The target is an Hpt domain protein from Oceanospirillales.

Target sequence: MLNLESLHEMVGNDPDMVKELLGQFIETTQDDMRNLQDAIAAGNTRDVAGLAHRIKGSCFVVGASQLAEFADLLERDGREDNASRFDDLSSKIAAEFQQVLNAIDKLR

Starting nanobody, numbered sequentially along its chain: QVQLAESGGGLVQAGGSLRLSCAASGRISDFFNMGWFRQAPGKERDFVAGILTITGYTYYADSVKGRFTITRDNYKNTLYLQMDSLKPEDTAVYYCKGILPLSGKLSFPVVWGQGTLVTVSS

Modelled complex:
């Protein structure tokens, strides 16, 4: 689910700026998710926490609250050196990101 | 809670430069977004420039692209706006704005500064 209220707070109603920031969100989050898989495979819990933090922050641009919640849990687990849910949470993040992409596509 | 205070405004001739500062009472890394807005006499407050805190991505209103640069210093907890090639139409009160994330909530508290006046004479 998307909520573009924060995006409009950032740039007002300029449709070119809205499109620009949506594109930035997509590109950045795709990169972070790829790096997240590498960090999980390397067992690097600090990098997992940092990448989850980045994904959570990016979610606020589009108001993707469910994706942000999964990222928040993964960030907390990473800071606690707890890898037990990394595979589960990363799968939920990937699935929710696809839903966010579909919602953004319908707006364009 | 966190407060923002702008400074650096003043009178400058067209073609000149000014650098605005926005000092925060807390950590600017806690904002997910910061930016500058301006309000010219008799007009509504308009977006000028913004920065996404996590990525460092900066974005600008078309009217200021190439002339204004937004930057930040996390050690000084200060947001900056470098304004070059100033025009009389840039005359306005400039406001610093920050958007804070709330853990577990959808609402995004907005913090505004009190404003600093920039006057560009022809």
């Amino acid at each position: 689910m998307l909520n573009l209220e924060s995006l409009h707070e950032m740039v007002g109603n300029d449709p070119d700026m809205v499109k620009e920031l949506l594109g930035q969100f997509i590109e950045t989050t795709q990169d972070d998710m790829r790096n997240l898989q590498d960090a999980i495979a390397a067992g690097n819990t600090r990098d997992v926490a940092g990448l989850a933090h980045r994904i959570k922050g990016s979610c606020f641009v589009v108001g993707a609250s469910q994706l942000a919640e999964f990222a928040d849990l993964l960030e907390r687990d990473g800071r606690e050196d707890n890898a037990s849910r990394f595979d589960d949470l990363s799968s939920k993040i990937a699935a929710e990101f696809q839903q966010v992409l579909n919602a953004i596509d319908k707006l364009r | 809670q966190v407060q923002l205070a702008e400074s650096g405004g003043g009178l400058v001739q067209a073609g000149g430069s000014l650098r605005l500062s926005c000092a925060a009472s807390g950590r600017i890394s806690d904002f997910f977004n910061m930016g500058w807005f301006r309000q010219a006499p008799g007009k509504e407050r308009d977006f000028v420039a913004g920065i996404l805190t996590i990525t460092g991505y900066t974005y600008y209103a078309d009217s200021v692209k190439g002339r204004f640069t937004i930057t930040r210093d996390n050690y000084k907890n200060t947001l900056y706006l470098q304004m070059d090639s100033l025009k009389p139409e840039d005359t306005a009160v400039y406001y610093c704005k920050g958007i804070l994330p709330l853990s577990g909530k959808l609402s995004f508290p907005v913090v505004w500064g009190q404003g600093t006046l920039v006057t560009v004479s022809s």

All structures and all changes in binding described here come from computation, not experiment.

## Trial 1: positions 59 and 108

The binder receives two replacements, Y to H at position 59 in CDR2 and F to M at position 108 in CDR3. Y59 rests on the target's V11, M17 and L21, and F108 on its S6 and F60.

The pair is strongly disfavored by the calculation, which finds no reliable pose. Histidine is smaller and more polar than tyrosine and may cover that hydrophobic patch poorly, though losing the ring at 108 could also matter.

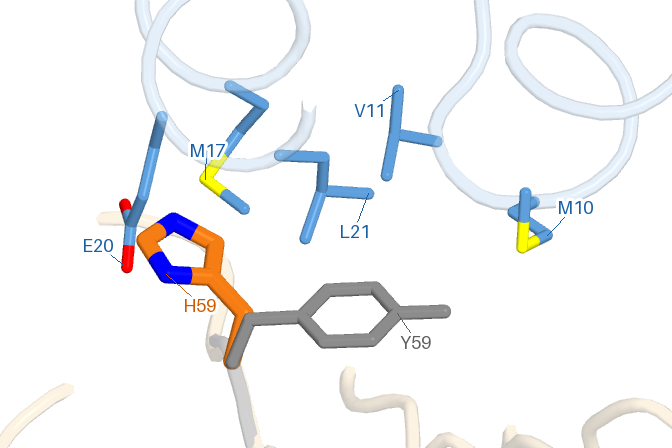
Y to H at position 59, overlaid on the earlier pose near target V11, M17 and L21, with the old side chain gray, the new one orange and target residues blue. Here and below, any dashes link polar atoms that lie close in one sampled model; some don't hold up in repeat predictions, and the text doesn't count them.

## Trial 2: positions 55 and 57

In CDR2, the replacements are T to I at position 55 and Y to V at position 57. T55 grazes target T28 and R54, while Y57 hydrogen-bonds to E20 and lies against E20, L21 and Q24.

Together they are predicted to be harmless, with no clear gain. I55 settles onto T28 and R54, and V57 keeps only Q24. Either the hydrogen bond is dispensable or the new packing offsets its loss. The starting design stays.

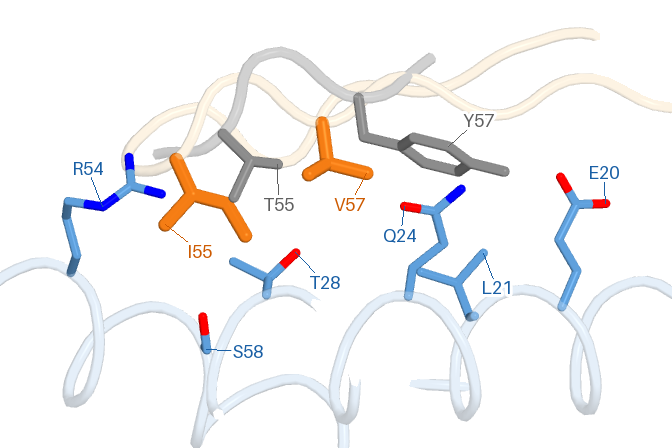
Y to V at position 57 and T to I at position 55, with target E20, L21, Q24, T28 and R54.

## Trial 3: positions 34 and 100

This trial makes M to L at position 34 in CDR1 and L to R at position 100 in CDR3. Neither original residue has a lasting contact with the target.

The modelled interaction gets stronger, and both replacements are carried forward. The new residues also stay clear of the target, but binder K97, already salt-bridged to target E9, now packs against it too. The benefit is probably indirect and cannot be assigned to either replacement.

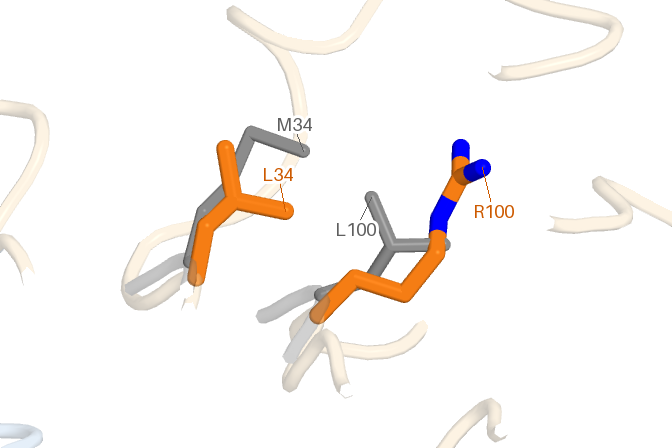
L to R at position 100 and M to L at position 34, with no target residue near enough to draw.

## Trial 4: positions 33, 55 and 59

The replacements are N to M at position 33, T to D at position 55 and Y to P at position 59. N33, in CDR1, touches target M10, T55 skims T28 and R54, and Y59 covers V11, M17 and L21.

The variant is far inferior by the score and has no dependable pose. Proline is a plausible cause, since it removes the aromatic ring and constrains the backbone, but the other replacements may contribute.

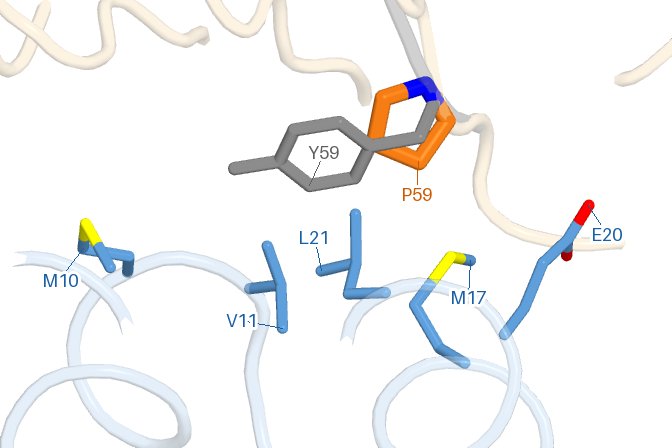
Y to P at position 59, with target V11, M17 and L21.

## Trial 5: positions 52 and 54

CDR2 takes L to I at position 52 and I to R at position 54. Binder L52 sits against target M10 and V61, and binder I54 against target R54.

The modelled interaction gets much weaker. The pose shifts, with I52 now on target L21, and binder K97 loses its hydrogen bond to the backbone of E9. The new arginine forms a salt bridge with target D32 but also lies close to the target's own R54. Repulsion between the arginines, or the altered branching at 52, may displace the binder.

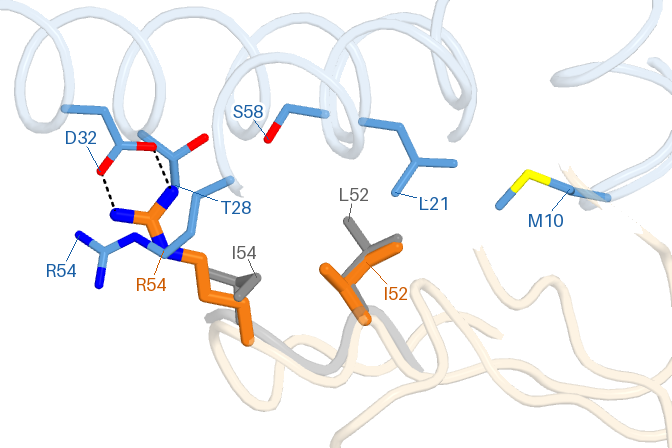
I to R at position 54 and L to I at position 52, with the old binder overlaid on the new pose near target M10, L21, D32 and R54.

## Trial 6: positions 57 and 59

Here the replacements are Y to F at position 57 and Y to D at position 59. Y57 hydrogen-bonds to target E20 and touches L21 and Q24, while Y59 lies on V11, M17 and L21.

The combination is predicted to be very harmful, and no trustworthy pose emerges. Trial 2 survived without the hydroxyl at 57, so suspicion falls on aspartate, whose charge would be costly to bury against hydrophobic side chains.

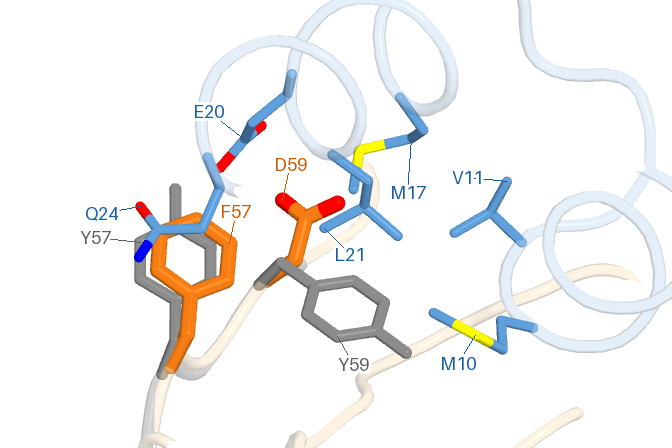
Y to D at position 59 and Y to F at position 57, overlaid on the earlier pose beside target V11, M17, E20, L21 and Q24.

## Trial 7: positions 101 and 105

CDR3 receives P to Y at position 101 and K to R at position 105. P101 leans on target F60, and K105 has no stable contact.

The calculation neither favors nor disfavors the pair, and it is not kept. Y101 still meets F60 and R105 brushes S65, while binder L106 lets go of S65. The larger side chains seem to rearrange contacts without adding much.

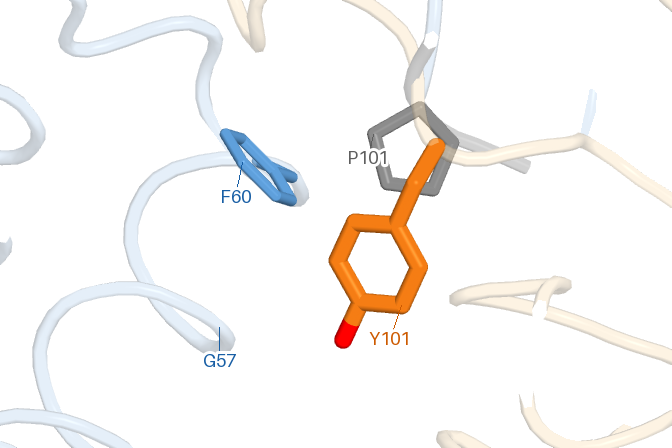
P to Y at position 101, with target G57 and F60.

## Trial 8: positions 32 and 59

The trial combines F to Y at position 32 in CDR1 with Y to R at position 59. Binder F32 contacts target M10 and F60, and Y59 contacts V11, M17 and L21.

The calculation heavily disfavors this variant and cannot place it with confidence. Both replacements bring more polar groups to hydrophobic surfaces. That may be the problem, but their shares cannot be separated.

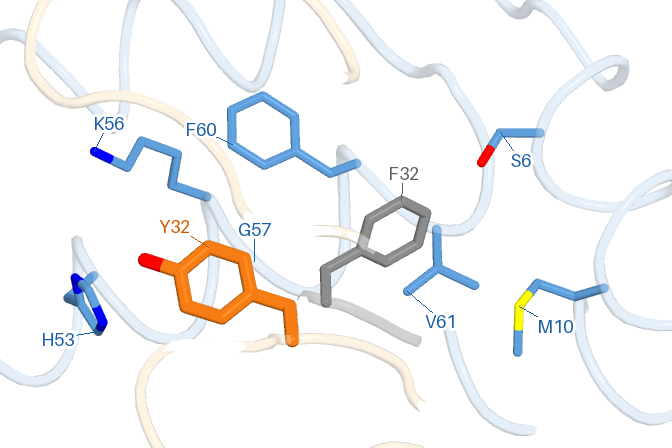
F to Y at position 32, with target M10, G57, F60 and V61.

## Trial 9: positions 57 and 99

The replacements are Y to E at position 57 and I to F at position 99 in CDR3. Y57 lies along target E20, L21 and Q24, hydrogen-bonding to E20, and I99 sits on E9 and M10.

By the score the result is far inferior, with no credible pose. Glutamate could repel E20, and phenylalanine could be too bulky for the space beside M10.

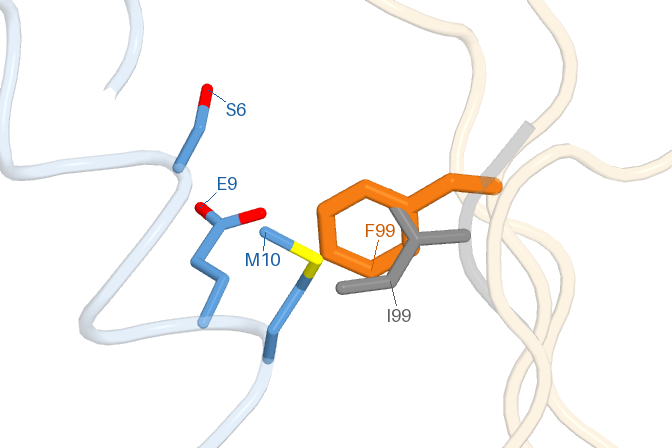
I to F at position 99, with target S6, E9 and M10.

## Trial 10: positions 32 and 108

This variant carries F to E at position 32 and F to W at position 108. Binder F32 touches target M10, F108 touches S6, and both meet F60.

The modelled interaction gets weaker. E32 contacts target G57 and F60 but not M10. W108 keeps the old contacts, reaches G63 and hydrogen-bonds to S6. A charge in place of the hydrophobic ring at 32 probably costs more than the tryptophan can return.

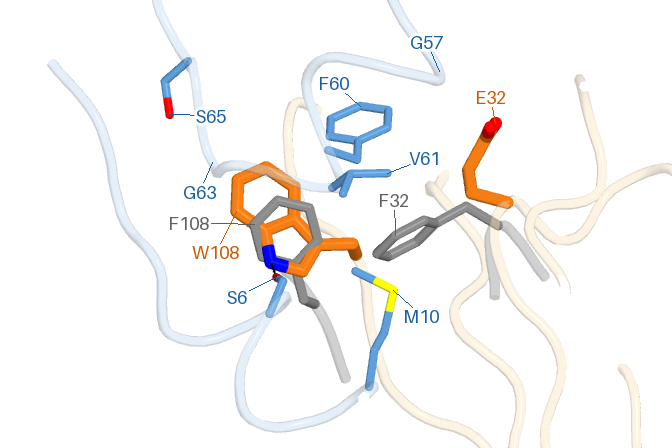
F to W at position 108 and F to E at position 32, with target S6, M10, G57, F60 and G63.

## Trial 11: positions 99 and 108

Within CDR3, the replacements are I to L at position 99 and F to Y at position 108. I99 rests against target E9 and M10, and F108 against S6 and F60.

The pair is favored by the calculation and joins the best design so far. L99 preserves its predecessor's contacts. Y108 leaves F60 but stays on S6 and hydrogen-bonds to its backbone, while binder L106 gains the target's loop residues G63 and A64. The added bond and a better-seated CDR3 are likely reasons, though neither replacement is tested alone.

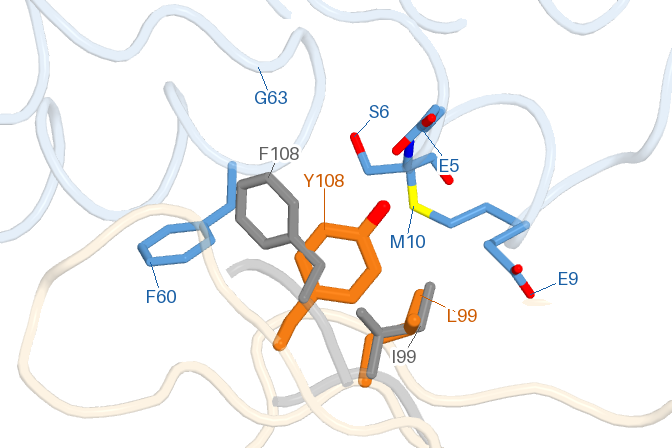
F to Y at position 108 and I to L at position 99, with target S6, E9, M10 and F60.

## Trial 12: positions 57, 59 and 110

The binder takes Y to A at position 57, Y to V at position 59 and V to N at position 110. The tyrosines span target V11, M17, E20, L21 and Q24, while V110 in CDR3 only grazes E9.

These replacements are predicted to be severely harmful, leaving the pose undetermined. Shrinking both tyrosines probably strips away too much packing, even though alanine and valine are nonpolar.

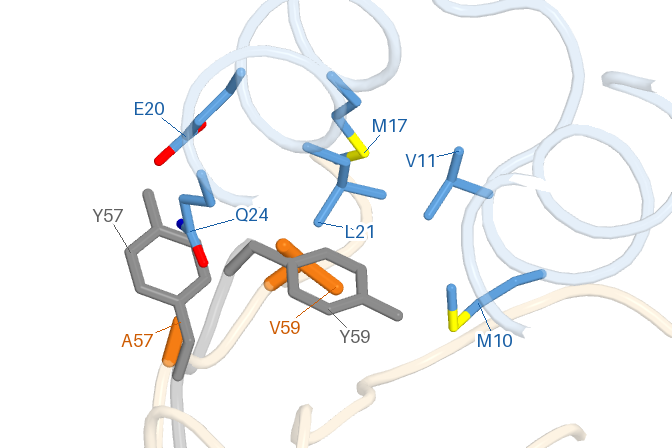
Y to V at position 59 and Y to A at position 57, with target V11, M17, E20, L21 and Q24.

## Trial 13: positions 53 and 107

The replacements are T to I at position 53 in CDR2 and S to A at position 107 in CDR3. T53 makes no regular target contact, and S107 is just within reach of target F60.

The variant is inferior by the score. Neither new residue engages the target. Binder L52, P101 and L106 lose V61, F60 and A64 respectively, although F32 gains G57 and Y108 regains F60. Removing the hydroxyls may alter how the loops are held.

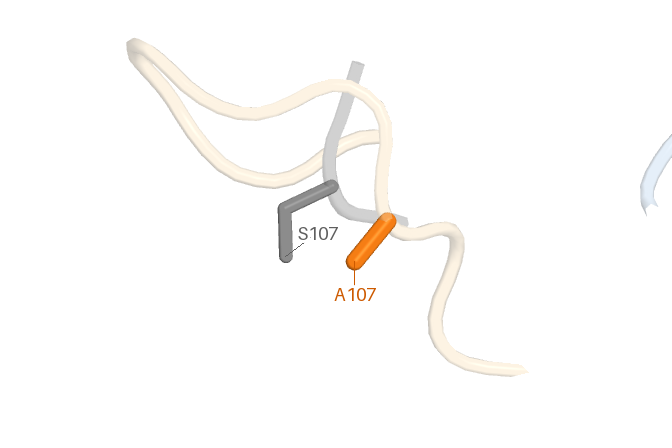
S to A at position 107, with no target residue in drawing range.

## Trial 14: positions 28, 105 and 109

This trial brings I to L at position 28 in CDR1, with K to G at position 105 and P to S at position 109 in CDR3. K105 brushes target F60, and the other two have no persistent contact.

The set is predicted to be helpful and is carried forward. The new residues touch the target no more than the old ones did. However, binder F32 gains S6, L106 gains C59 and Y108 gains E9, while L52 loses V61. Adding glycine and removing proline may let CDR3 settle more closely.

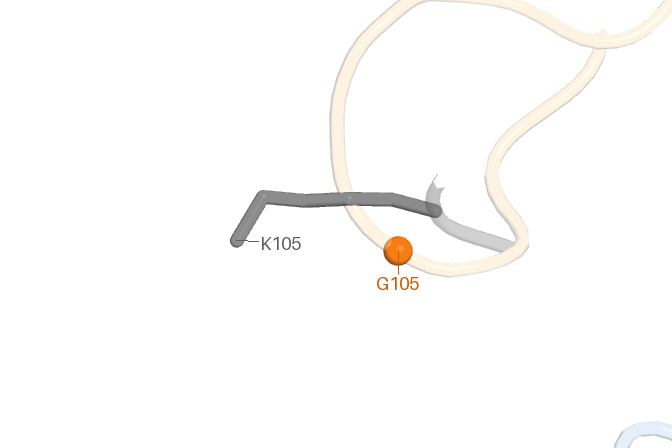
K to G at position 105, with no target residue close enough to show.

## Trial 15: positions 53, 105 and 109

The replacements are T to I at position 53, G to K at position 105 and S to P at position 109, the latter two restoring starting residues. Of the outgoing residues, only G105 reaches the target, lightly, at F60.

The modelled interaction becomes far weaker. Direct contacts at these positions are unchanged, but binder F32, L52 and I54 lose S6, M10 and G57 respectively. Binder D62 nears the like-charged target D16, and F47 and L99 gain M17 and S6. This fits a role for 105 and 109 in shaping the loop, although I53, also present in trial 13, may share the blame.

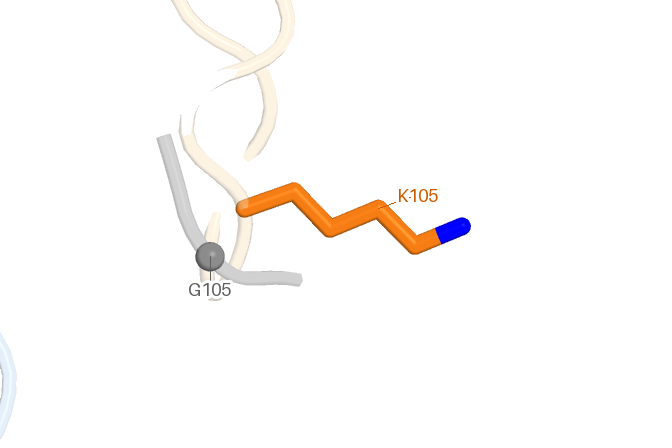
G to K at position 105, without any target residue near enough to appear.

## Trial 16: positions 32 and 110

The trial pairs F to Q at position 32 with V to D at position 110. Binder F32 now lies on target S6 and F60, and V110 sits at the fringe of E9.

The calculation strongly disfavors the pair. Q32 retains only F60, D110 puts a negative charge near E9, and packing is reshuffled elsewhere. Both the lost ring and charge repulsion are plausible causes.

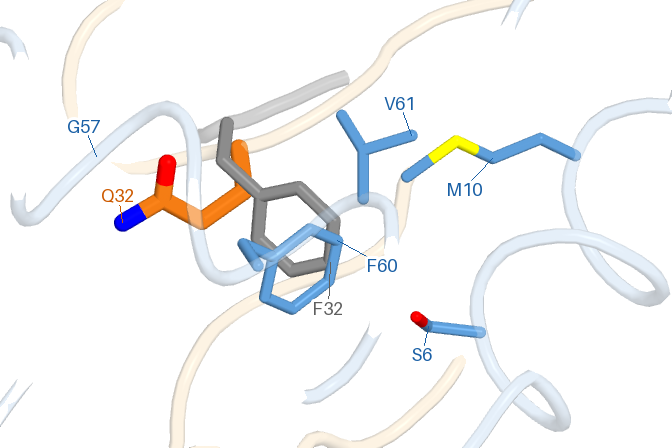
F to Q at position 32, with target S6, M10 and F60.

## Trial 17: positions 59 and 106

The replacements are Y to R at position 59 and L to W at position 106 in CDR3. Binder Y59 covers target V11, M17 and L21, while L106 nestles among C59, F60, G63, A64, S65 and A68.

The change is predicted to be harmful. R59 keeps the tyrosine's partners, so arginine can fit here, though probably less well than a ring. W106 holds F60, S65 and A68 but trades C59, G63 and A64 for the charged K56, E69 and D72, suggesting that it is too large for leucine's niche.

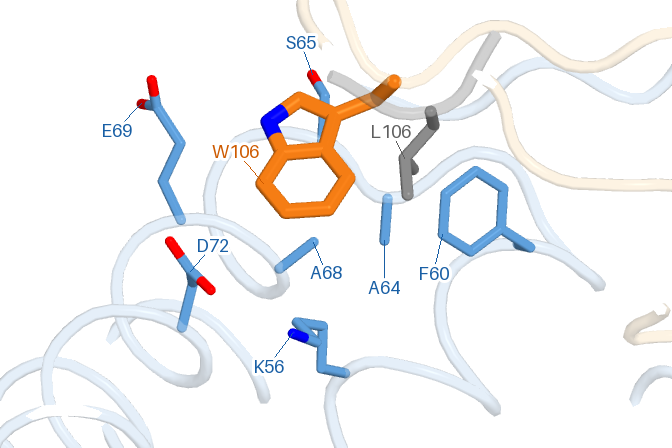
L to W at position 106, with target K56, F60, S65, A68, E69 and D72.

## Trial 18: positions 32 and 55

The binder receives F to L at position 32 and T to Y at position 55. F32 contacts target S6 and F60, and T55 now rests on T28.

This variant is inferior by the score. L32 keeps only F60. Y55 spreads over Q24, T28 and S58 and hydrogen-bonds to S58, while binder D62 again approaches target D16. The new contacts apparently fail to make up for the smaller side chain at 32 or the slight repositioning.

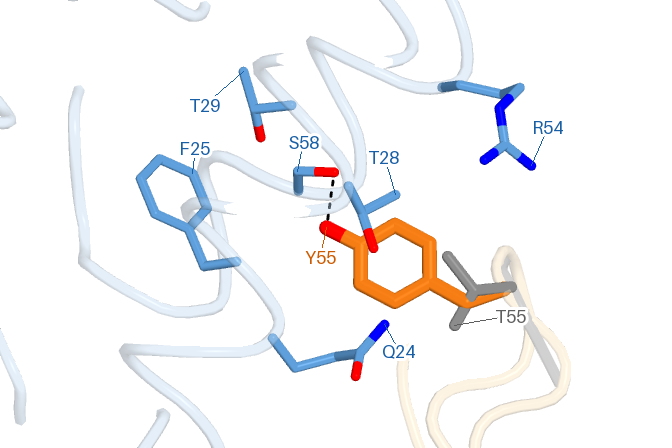
T to Y at position 55, with target Q24, T28, R54 and S58.

## What the predictions favor

The best design overall comes from trial 14 and is far superior to the start by the score. It combines the replacements of trials 3, 11 and 14.

Final sequence: QVQLAESGGGLVQAGGSLRLSCAASGRLSDFFNLGWFRQAPGKERDFVAGILTITGYTYYADSVKGRFTITRDNYKNTLYLQMDSLKPEDTAVYYCKGLRPLSGGLSYSVVWGQGTLVTVSS

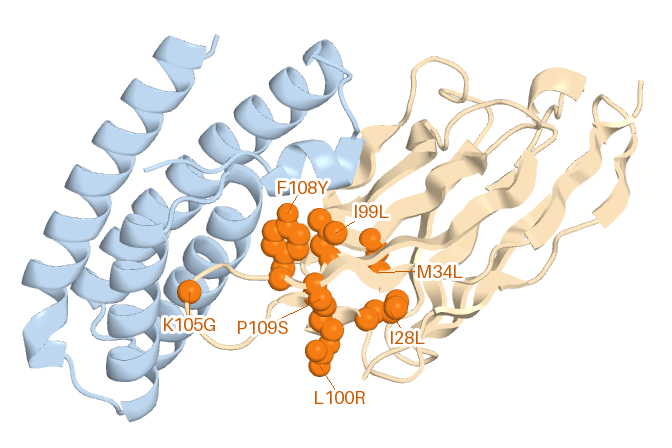
The whole final complex, with the target pale blue, the binder pale orange and side chains that differ from the start as orange spheres.

The predictions favor hydrophobic coverage of this largely helical surface. Binder Y59 covers target V11, M17 and L21, helped by framework F47 on V11, and F32 lies on S6 and F60. Every variant replacing Y59 or F32 fares worse, although always with other replacements present. Medium-sized aliphatic residues suit the remaining niches: L52 on M10, I54 on R54 and G57, L99 on E9 and M10, and L106 around the target's G63–A64 loop. Binder N33 adds contact with M10, and P101 with F60.

The favored polar contacts are a salt bridge and backbone hydrogen bond from binder K97 to target E9, and a hydrogen bond from Y108 to the backbone of S6. Binder Y57 bonds to E20 but appears more negotiable. Residues with little or no target contact matter too, with L34 and R100 favored as one group and L28, G105 and S109 as another.

The predictions argue against charge on the hydrophobic patches, acidic residues near target E9 or E20, and arginine facing target R54. They also give reason to avoid isoleucine at binder position 53 and bulky rings at 99 or 106.